Q: The target is a eukaryotic peptide-methionine (R)-S-oxide reductase.

Target sequence: MSSQTTNNNQTQSTVHVQKTEEEWRQELSPERYHILREKGTEMAGTGKYERHKDTGTYLCGACNAELYKSEHKFSSGCGWPAFYDALPNAVSRNVDTSHGMKRTEITCSNCGGHLGHVFQGEGWKFTPADERHCVNSLSLKFQKPDGTVDDSV

Starting minibinder: QSILDYITIKIERKIDEDEEDGEEYFEIILTLIKDGKEFTASFRGVIEEAPNNFGSLIDYLDYFADQNPEITDEQFVELYERLKKKYEEAINQ

In silico complex, binder last:
Amino acid sequence: MSSQTTNNNQTQSTVHVQKTEEEWRQELSPERYHILREKGTEMAGTGKYERHKDTGTYLCGACNAELYKSEHKFSSGCGWPAFYDALPNAVSRNVDTSHGMKRTEITCSNCGGHLGHVFQGEGWKFTPADERHCVNSLSLKFQKPDGTVDDSV
Amino acid sequence: QSILDYITIKIERKIDEDEEDGEEYFEIILTLIKDGKEFTASFRGVIEEAPNNFGSLIDYLDYFADQNPEITDEQFVELYERLKKKYEEAINQ
């Protein structure tokens, strides 16, 4: 929840989309704003894309930048969408010390929107890097191969 | 008295009947009962695909803590250690 653990995070100064938080609040639904901008976490197992298997591209729910391809999505069973790789330069990694724990936050490189966390070394043998990008569905939109974007929550 | 005294962790083995081969998983249930109110959050842990999947336990607690902001950092860490211990017991039975 709290952004103060990463509030001096350099991501805000290096993103391509420069909007005020008031502008983001007006453009995003309250639920998406809480996740993408306030670094919230959706309840496990409730996300639209948790078991989603359709072919296409996952976009940032705030700025529509392409983040993940469906072929990199896998079933982790952990309650959130999981990807073993992102598109080149699509996500940024930040140290997250919230709650007295240490994790690696992932954010959209284009707008700085909070996506979730990446976990390394968990034993995913079928993936090249043994990484799991654990991503909130509310941080994402889905684009079908024909270009149609599902923006619904 | 610590808020942790009002929190219960329960882990149950379940079968995913929506999957073709009926794959087993753990359902992890956290319940806070205090002042006559009840808050429950449940999470799913995969038994066979990621034997070192402890990172997700922290994420499970993120949602719980977001909904219960009185939980301090010290209490969060202690709750994580309790959850991790129960999860280790469940995967090693």
């Amino acid at each position: 929840m709290s952004s103060q653990t990463t509030n001096n995070n350099q991501t805000q100064s290096t993103v391509h989309v420069q909007k005020t938080e008031e502008e983001w609040r007006q453009e995003l639904s309250p639920e998406r704003y809480h996740i993408l901008r306030e670094k919230g976490t959706e309840m496990a197992g409730t996300g639209k894309y948790e078991r989603h298997k359709d072919t296409g591209t996952y976009l940032c729910g705030a700025c529509n930048a392409e983040l993940y391809k469906s072929e990199h999505k896998f079933s982790s069973g952990c309650g959130w969408p999981a990807f073993y790789d992102a598109l080149p330069n699509a996500v940024s990694r930040n140290v997250d010390t919230s709650h007295g724990m240490k994790r690696t936050e992932i954010t959209c490189s284009n707008c700085g929107g909070h996506l979730g966390h990446v976990f390394q070394g968990e034993g995913w043998k079928f993936t090249p890097a043994d990484e799991r990008h654990c991503v909130n569905s509310l941080s994402l939109k889905f684009q079908k191969p024909d270009g149609t974007v599902d923006d619904s929550v | 008295q610590s808020i942790l005294d009002y929190i219960t962790i329960k882990i149950e083995r379940k079968i995913d009947e929506d999957e073709e081969d009926g794959e087993e998983y753990f359902e992890i249930i956290l319940t806070l009962i205090k002042d006559g109110k009840e808050f429950t959050a449940s999470f799913r842990g995969v038994i066979e695909e990621a034997p070192n999947n402890f990172g997700s336990l922290i994420d499970y607690l993120d949602y719980f803590a977001d909904q219960n902001p009185e939980i301090t950092d010290e209490q969060f860490v202690e709750l994580y250690e309790r959850l991790k211990k129960k999860y280790e017991e469940a995967i090693n039975q």

Every structure, gain, loss and tie described here is computed rather than measured.

What does the binder mutation A41T do?

A: Predicted affinity is about the same. Position 41 lies on the binder's third strand, where neither alanine nor threonine keeps a lasting contact with the target. The starting design remains the incumbent, the best so far and the basis for the next step.

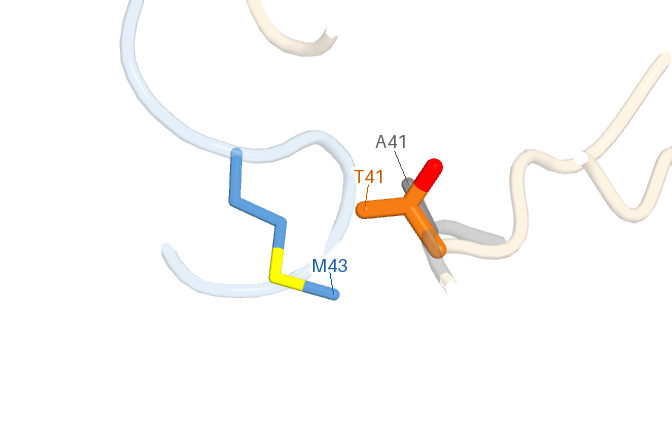
A41T is shown with target Met43, with the old side chain in gray, the new one in orange and the target in blue. These views use one predicted model apiece and draw its polar contacts as dashes; only those that persist from model to model count as bonds in the text.

Q: How does R44V+A65L compare?

A: It underperforms in silico and is dropped. On strand 3, Val44 removes a positive charge near target Arg51, while on helix 1, Leu65 presses against target His99, which alanine only grazed. Binder Tyr63 gains target Thr41, but binder Tyr60 loses its packing with target Ala44 and Trp80. That rearrangement may be the cost, though this step cannot say which mutation causes it.

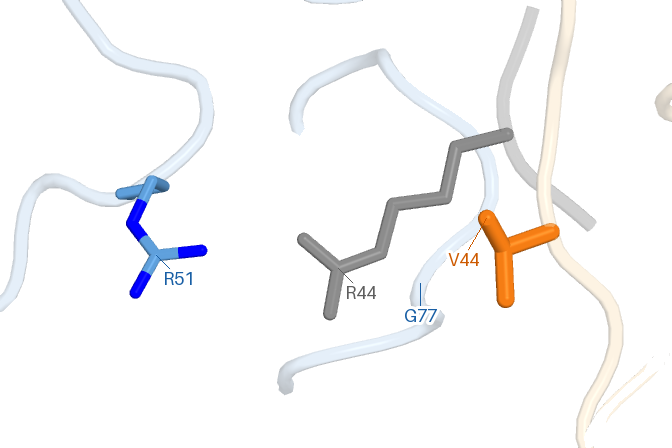
R44V is shown with target Arg51 and Gly77.

Q: What about V46L+I58Y?

A: Predicted affinity is lower, so the incumbent stays. Leu46 on strand 3 sits more snugly against target Ser76 and Gly77 than valine did. Tyr58 on helix 1 meets the same target residues as isoleucine, Met101 and Arg103, and binder Val77 loses target Gly100. The larger ring may crowd that patch, but its effect cannot be separated from the leucine's.

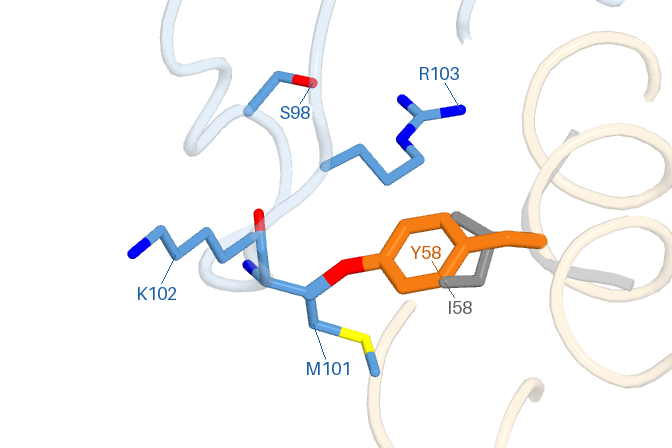
I58Y is shown with target Ser98, Met101, Lys102 and Arg103.

Q: And G45T+S56E?

A: This pair underperforms the incumbent in silico and is set aside. Thr45 on strand 3 only brushes target Gly77, as glycine did. On helix 1, Glu56 stays against target Cys78 but loses serine's hydrogen bond to target Arg132. An unpaired charge at the interface is a plausible penalty, though the threonine could contribute.

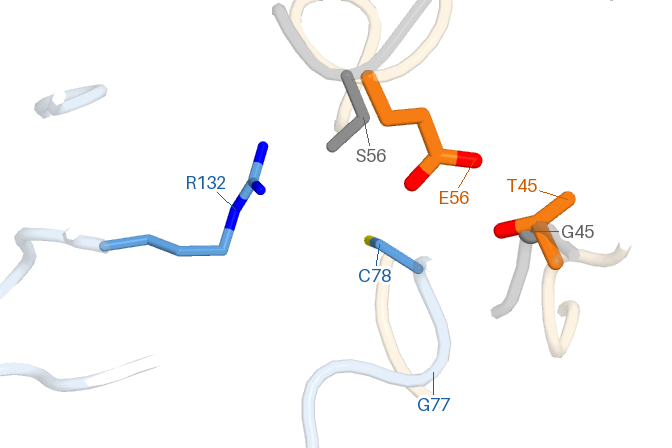
G45T+S56E is shown with target Gly77, Cys78 and Arg132.

Q: What happens with S56D alone?

A: Predicted affinity is lower, and serine stays. Asp56 keeps the contact with target Cys78 and turns the hydrogen bond with target Arg132 into a salt bridge, while binder Ala50 loses target Trp124. Both acidic variants suggest that this spot dislikes a carboxylate, perhaps because stripping away its water costs more than a salt bridge repays.

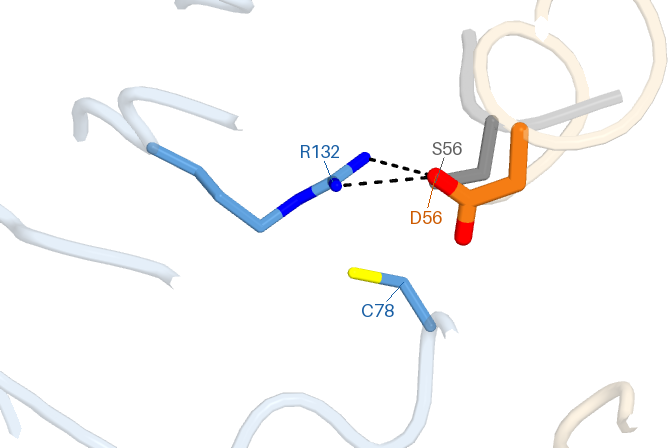
S56D is shown with target Cys78 and Arg132.

Q: How does E49Y fare?

A: It ties in silico and is not kept. The loop glutamate only skims target Gly123 and Trp124, whereas tyrosine rests against the tryptophan. Binder Asp16 also gains a salt bridge to target Arg51, yet these additions bring no evident benefit.

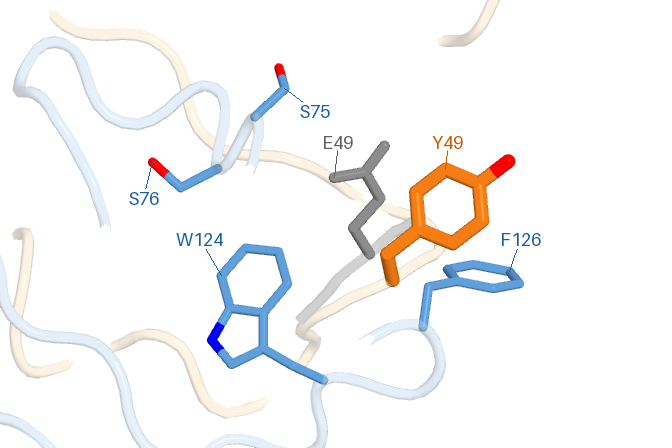
E49Y is shown with target Ser75, Ser76, Trp124 and Phe126.

Q: What comes of D18E+R44D?

A: Predicted affinity is essentially unchanged, and the incumbent stands. Binder loop position 18 has no stable target contact with either acid. Asp44 removes the like charge near target Arg51 and lightly touches target Gly77 and Cys78. The tie suggests that the apparent repulsion between the arginines costs little.

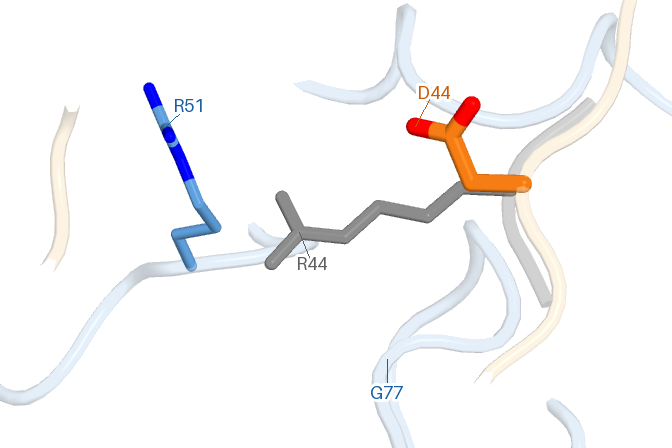
R44D is shown with target Arg51 and Gly77.

Q: Where does V46I+D66K land?

A: Level with the incumbent in silico, so neither mutation is carried forward. Ile46 settles against target Gly77 and Trp124, where valine had only glancing contacts. On helix 1, Lys66 trades aspartate's hydrogen bond to target His34 for bonds to target Thr41 and the Lys39 backbone. Binder Glu19 gains a salt bridge with target Arg51, and binder Asp62 shifts from target Thr41 to His99. These exchanges may simply balance.

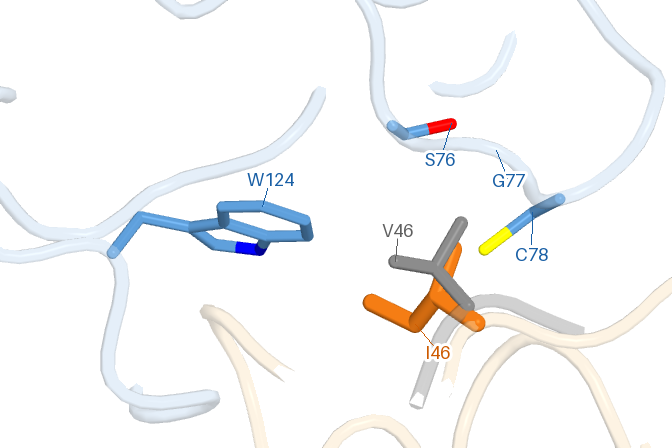
V46I is shown with target Ser76, Gly77, Cys78 and Trp124.

Q: And R44L by itself?

A: Predicted affinity hardly moves, leaving the incumbent in place. Leucine removes the charge near target Arg51 but only grazes target Gly77, Cys78 and Gly79. Position 44 seems tolerant, which hints, without proving it, that A65L was the liability in R44V+A65L.

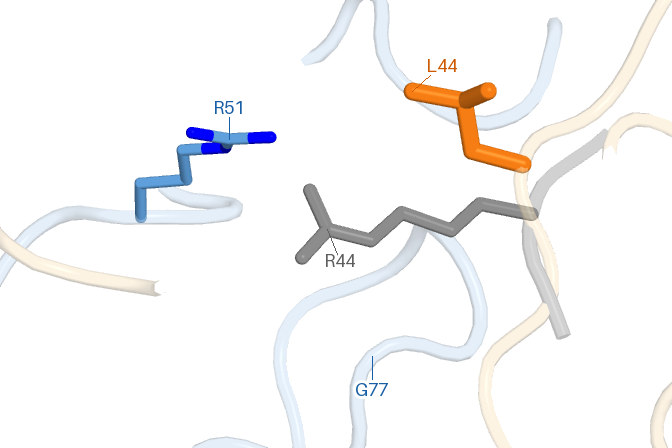
R44L is shown with target Arg51 and Gly77.

Q: What does D73H do?

A: It underperforms in silico, so aspartate is retained. On helix 2, Asp73 lies against target His99, and histidine preserves that contact while adding a hydrogen bond to it. The contacts do not explain the decline.

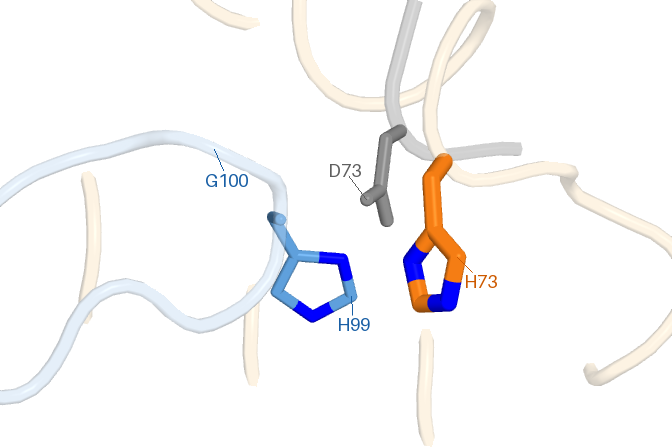
D73H is shown with target His99 and Gly100.

Q: How about Y60L+V77W?

A: Predicted affinity is lower, and the pair is dropped. Tyr60 on helix 1 lay against target Ala44 and Trp80 and hydrogen-bonded to the target's Cys78 backbone; leucine scarcely reaches Trp80. On helix 2, Trp77 keeps valine's contacts with target Gly100 and Met101 and adds a hydrogen bond to the target's His99 backbone. Binder Tyr63 gains target Thr41, but binder Asp59 loses its salt bridge to target Arg103. The losses along helix 1 may outweigh the gains, though neither mutation is isolated.

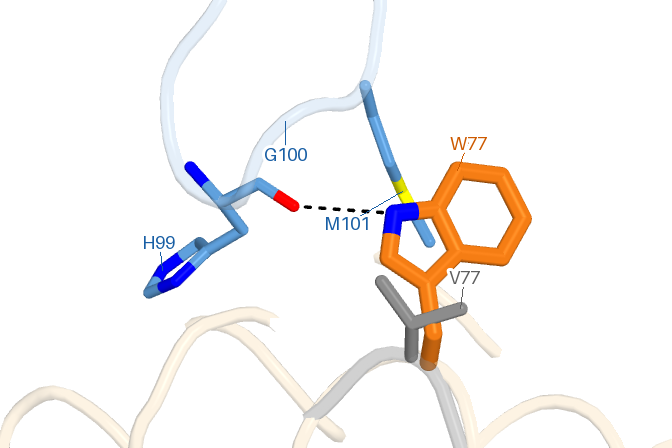
V77W is shown with target His99, Gly100 and Met101.

Q: What about D59W+Y60F?

A: It outperforms the incumbent in silico by a wide margin and replaces it. Asp59 touched target Trp80 and Phe119 and formed the salt bridge with target Arg103. Trp59 gives up that bridge, keeps the aromatic neighbors, extends to target Thr41, Gly116, Cys134, Val135 and Asn136, and hydrogen-bonds to target His117. An indole offers a broad nonpolar face and a hydrogen-bond donor, which appears to suit this pocket.

Phe60 loses tyrosine's hydrogen bond and only skims target Trp80. Meanwhile, binder Phe43 gains target Cys78 and Trp80, and binder Asp66 adds packing against target His34. The contacts point to Trp59 as the main contributor, but that is an inference, since the mutations arrive together.

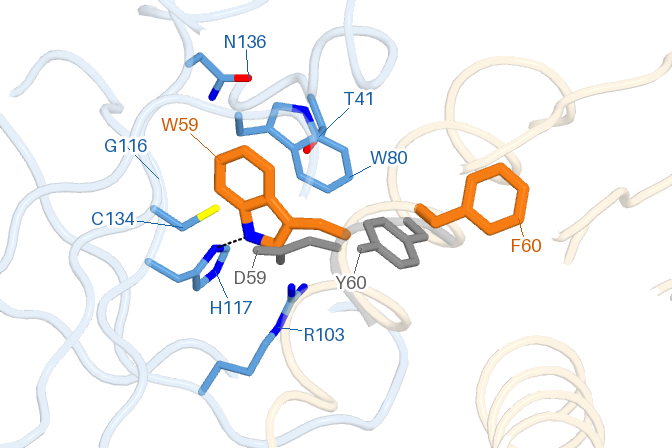
D59W+Y60F is shown with target Thr41, Trp80, Arg103, Gly116, His117, Cys134 and Asn136.

Q: On that background, what does N53Y do?

A: Predicted affinity is about the same, so asparagine stays. Asn53 on helix 1 touched target Glu122 and hydrogen-bonded to target Arg132. Tyrosine instead meets target Cys78 and bonds to the target's Gly77 backbone, while binder Ala50 loses target Trp124. It looks like an even trade.

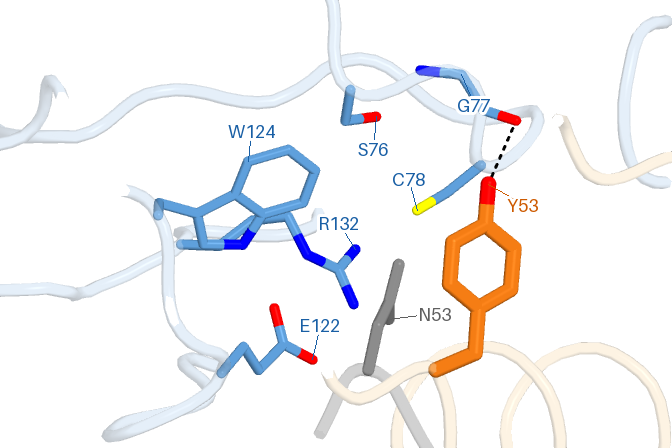
N53Y is shown with target Ser76, Gly77, Cys78, Glu122, Trp124 and Arg132.

Q: How does F43M compare?

A: Predicted affinity is higher, making this the incumbent. On strand 3, phenylalanine contacted target Ala44, Cys78 and Trp80, of which methionine retains only Cys78. Binder Asp66 also loses its packing against target His34. A flexible side chain might fit with less strain than a rigid ring, but the contacts themselves do not account for the gain.

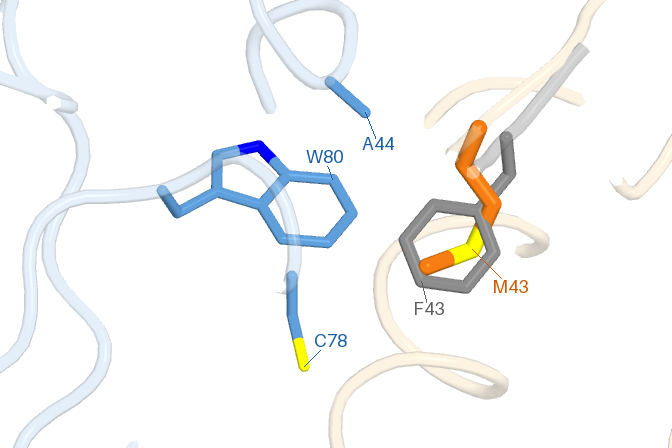
F43M is shown with target Ala44, Cys78 and Trp80.

Q: And S56W?

A: The step is neutral in silico and is not adopted. Trp56 stays against target Cys78 without serine's hydrogen bond to target Arg132. Binder Met43 picks up target Ala44 and Trp80, and binder Asp66 regains packing with target His34. The serine's bond thus seems replaceable on this background, consistent with charge, more than size, troubling the earlier acidic variants.

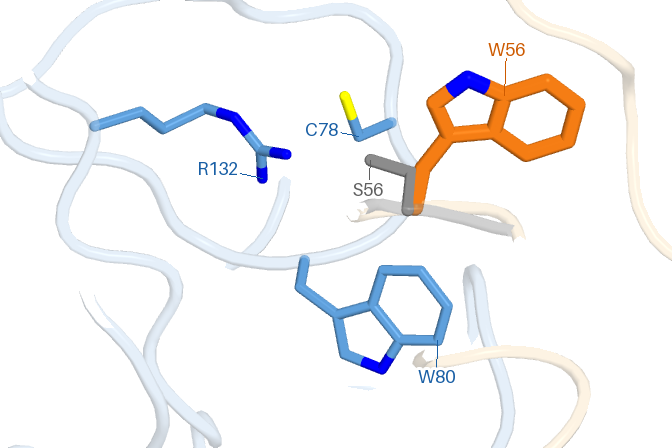
S56W is shown with target Cys78, Trp80 and Arg132.

Q: What is the effect of S42P?

A: Predicted affinity holds steady, and so does the incumbent. Ser42 on strand 3 brushes target Ala44, and proline extends that faint contact to target Gly77, Cys78 and Gly79. Binder Arg44 gains a backbone hydrogen bond with target Gly77, without a net advantage.

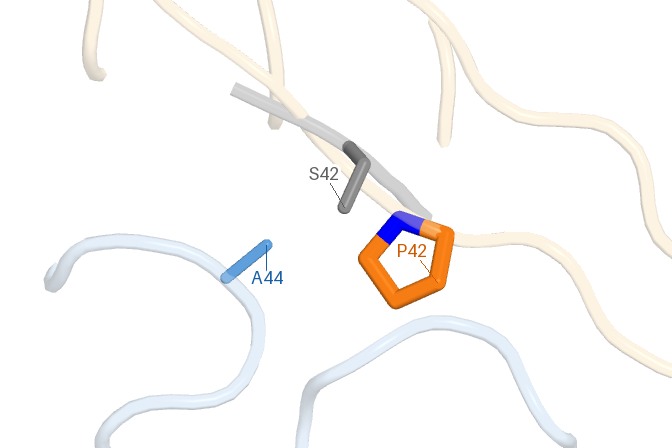
S42P is shown with target Ala44, with the old binder overlaid on the new pose.

Q: How does G45I+D66E fare?

A: It outperforms the incumbent in silico, and both mutations are kept. Glu66 preserves aspartate's hydrogen bond to target His34 and, being longer, also reaches target Gly40 and bonds to the target's Thr41 backbone. Ile45 lightly touches target Gly77 and Cys78, where the incumbent's glycine had no persistent contact.

Nearby, binder Val46 gains a backbone hydrogen bond with target Gly77, binder Met43 meets target Trp80, and binder Glu49 meets target Ser76. Binder Asn52 loses its backbone bond to target Glu122. Isoleucine favors strands and might steady this edge, but threonine does too, and G45T was part of an underperforming pair. The credit cannot be divided between the mutations.

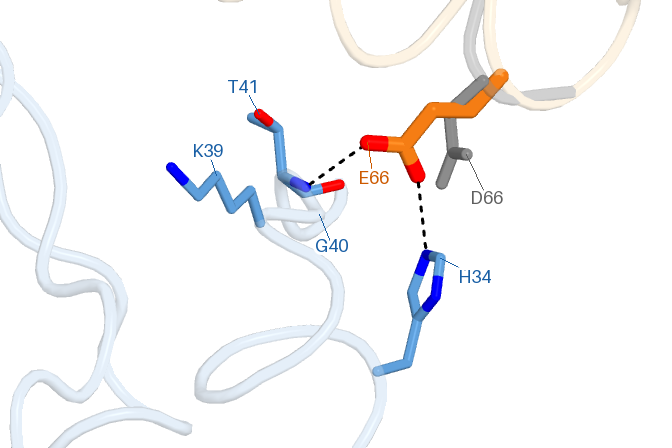
D66E is shown with target His34, Lys39, Gly40 and Thr41.

Q: Which design is best overall?

A: The one carrying F43M+G45I+D59W+Y60F+D66E. Its predicted affinity is far higher than the starting design's, and its interface is modelled with confidence.

Final sequence: QSILDYITIKIERKIDEDEEDGEEYFEIILTLIKDGKEFTASMRIVIEEAPNNFGSLIWFLDYFAEQNPEITDEQFVELYERLKKKYEEAINQ

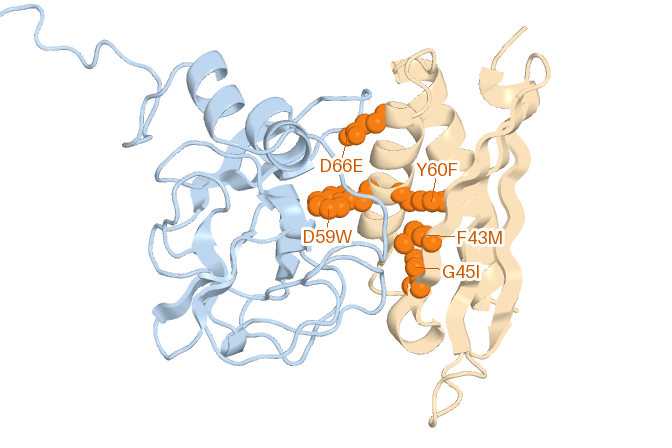
The whole final complex is shown with the target in pale blue, the binder in pale orange and the side chains that differ from the start as orange spheres.

Q: What does this target want from a binder?

A: The predictions favor an interface centered on binder helix 1. There, a large aromatic Trp59, introduced alongside Phe60, fills the pocket around target Trp80, His117, Phe119 and Cys134. Acidic Asp62 pairs with target Arg103, Tyr63 covers target Met43, and the long Glu66 reaches target His34 and Thr41. Binder position 56 suits an uncharged residue, with serine bonding to target Arg132.

On strand 3, they favor flexible binder Met43 against target Cys78 and Trp80, and Ile45, judged only together with Glu66, beside binder Val46's backbone bond to target Gly77. On the other flank, binder Ile58, Phe76, Val77 and Tyr80 form a largely nonpolar surface that, with Asp73, meets the target's His99 to Met101 loop.

The predictions argue against aspartate at binder position 56 and histidine at 73. From paired mutations only, they also caution against glutamate at 56, leucine at 60 and extra bulk at 58, 65 or 77. The changes tried at 41, 42, 49 and 53 bring no predicted gain, nor does removing the positive charge at 44, so a new contact or a relieved repulsion is not enough reason to keep a mutation.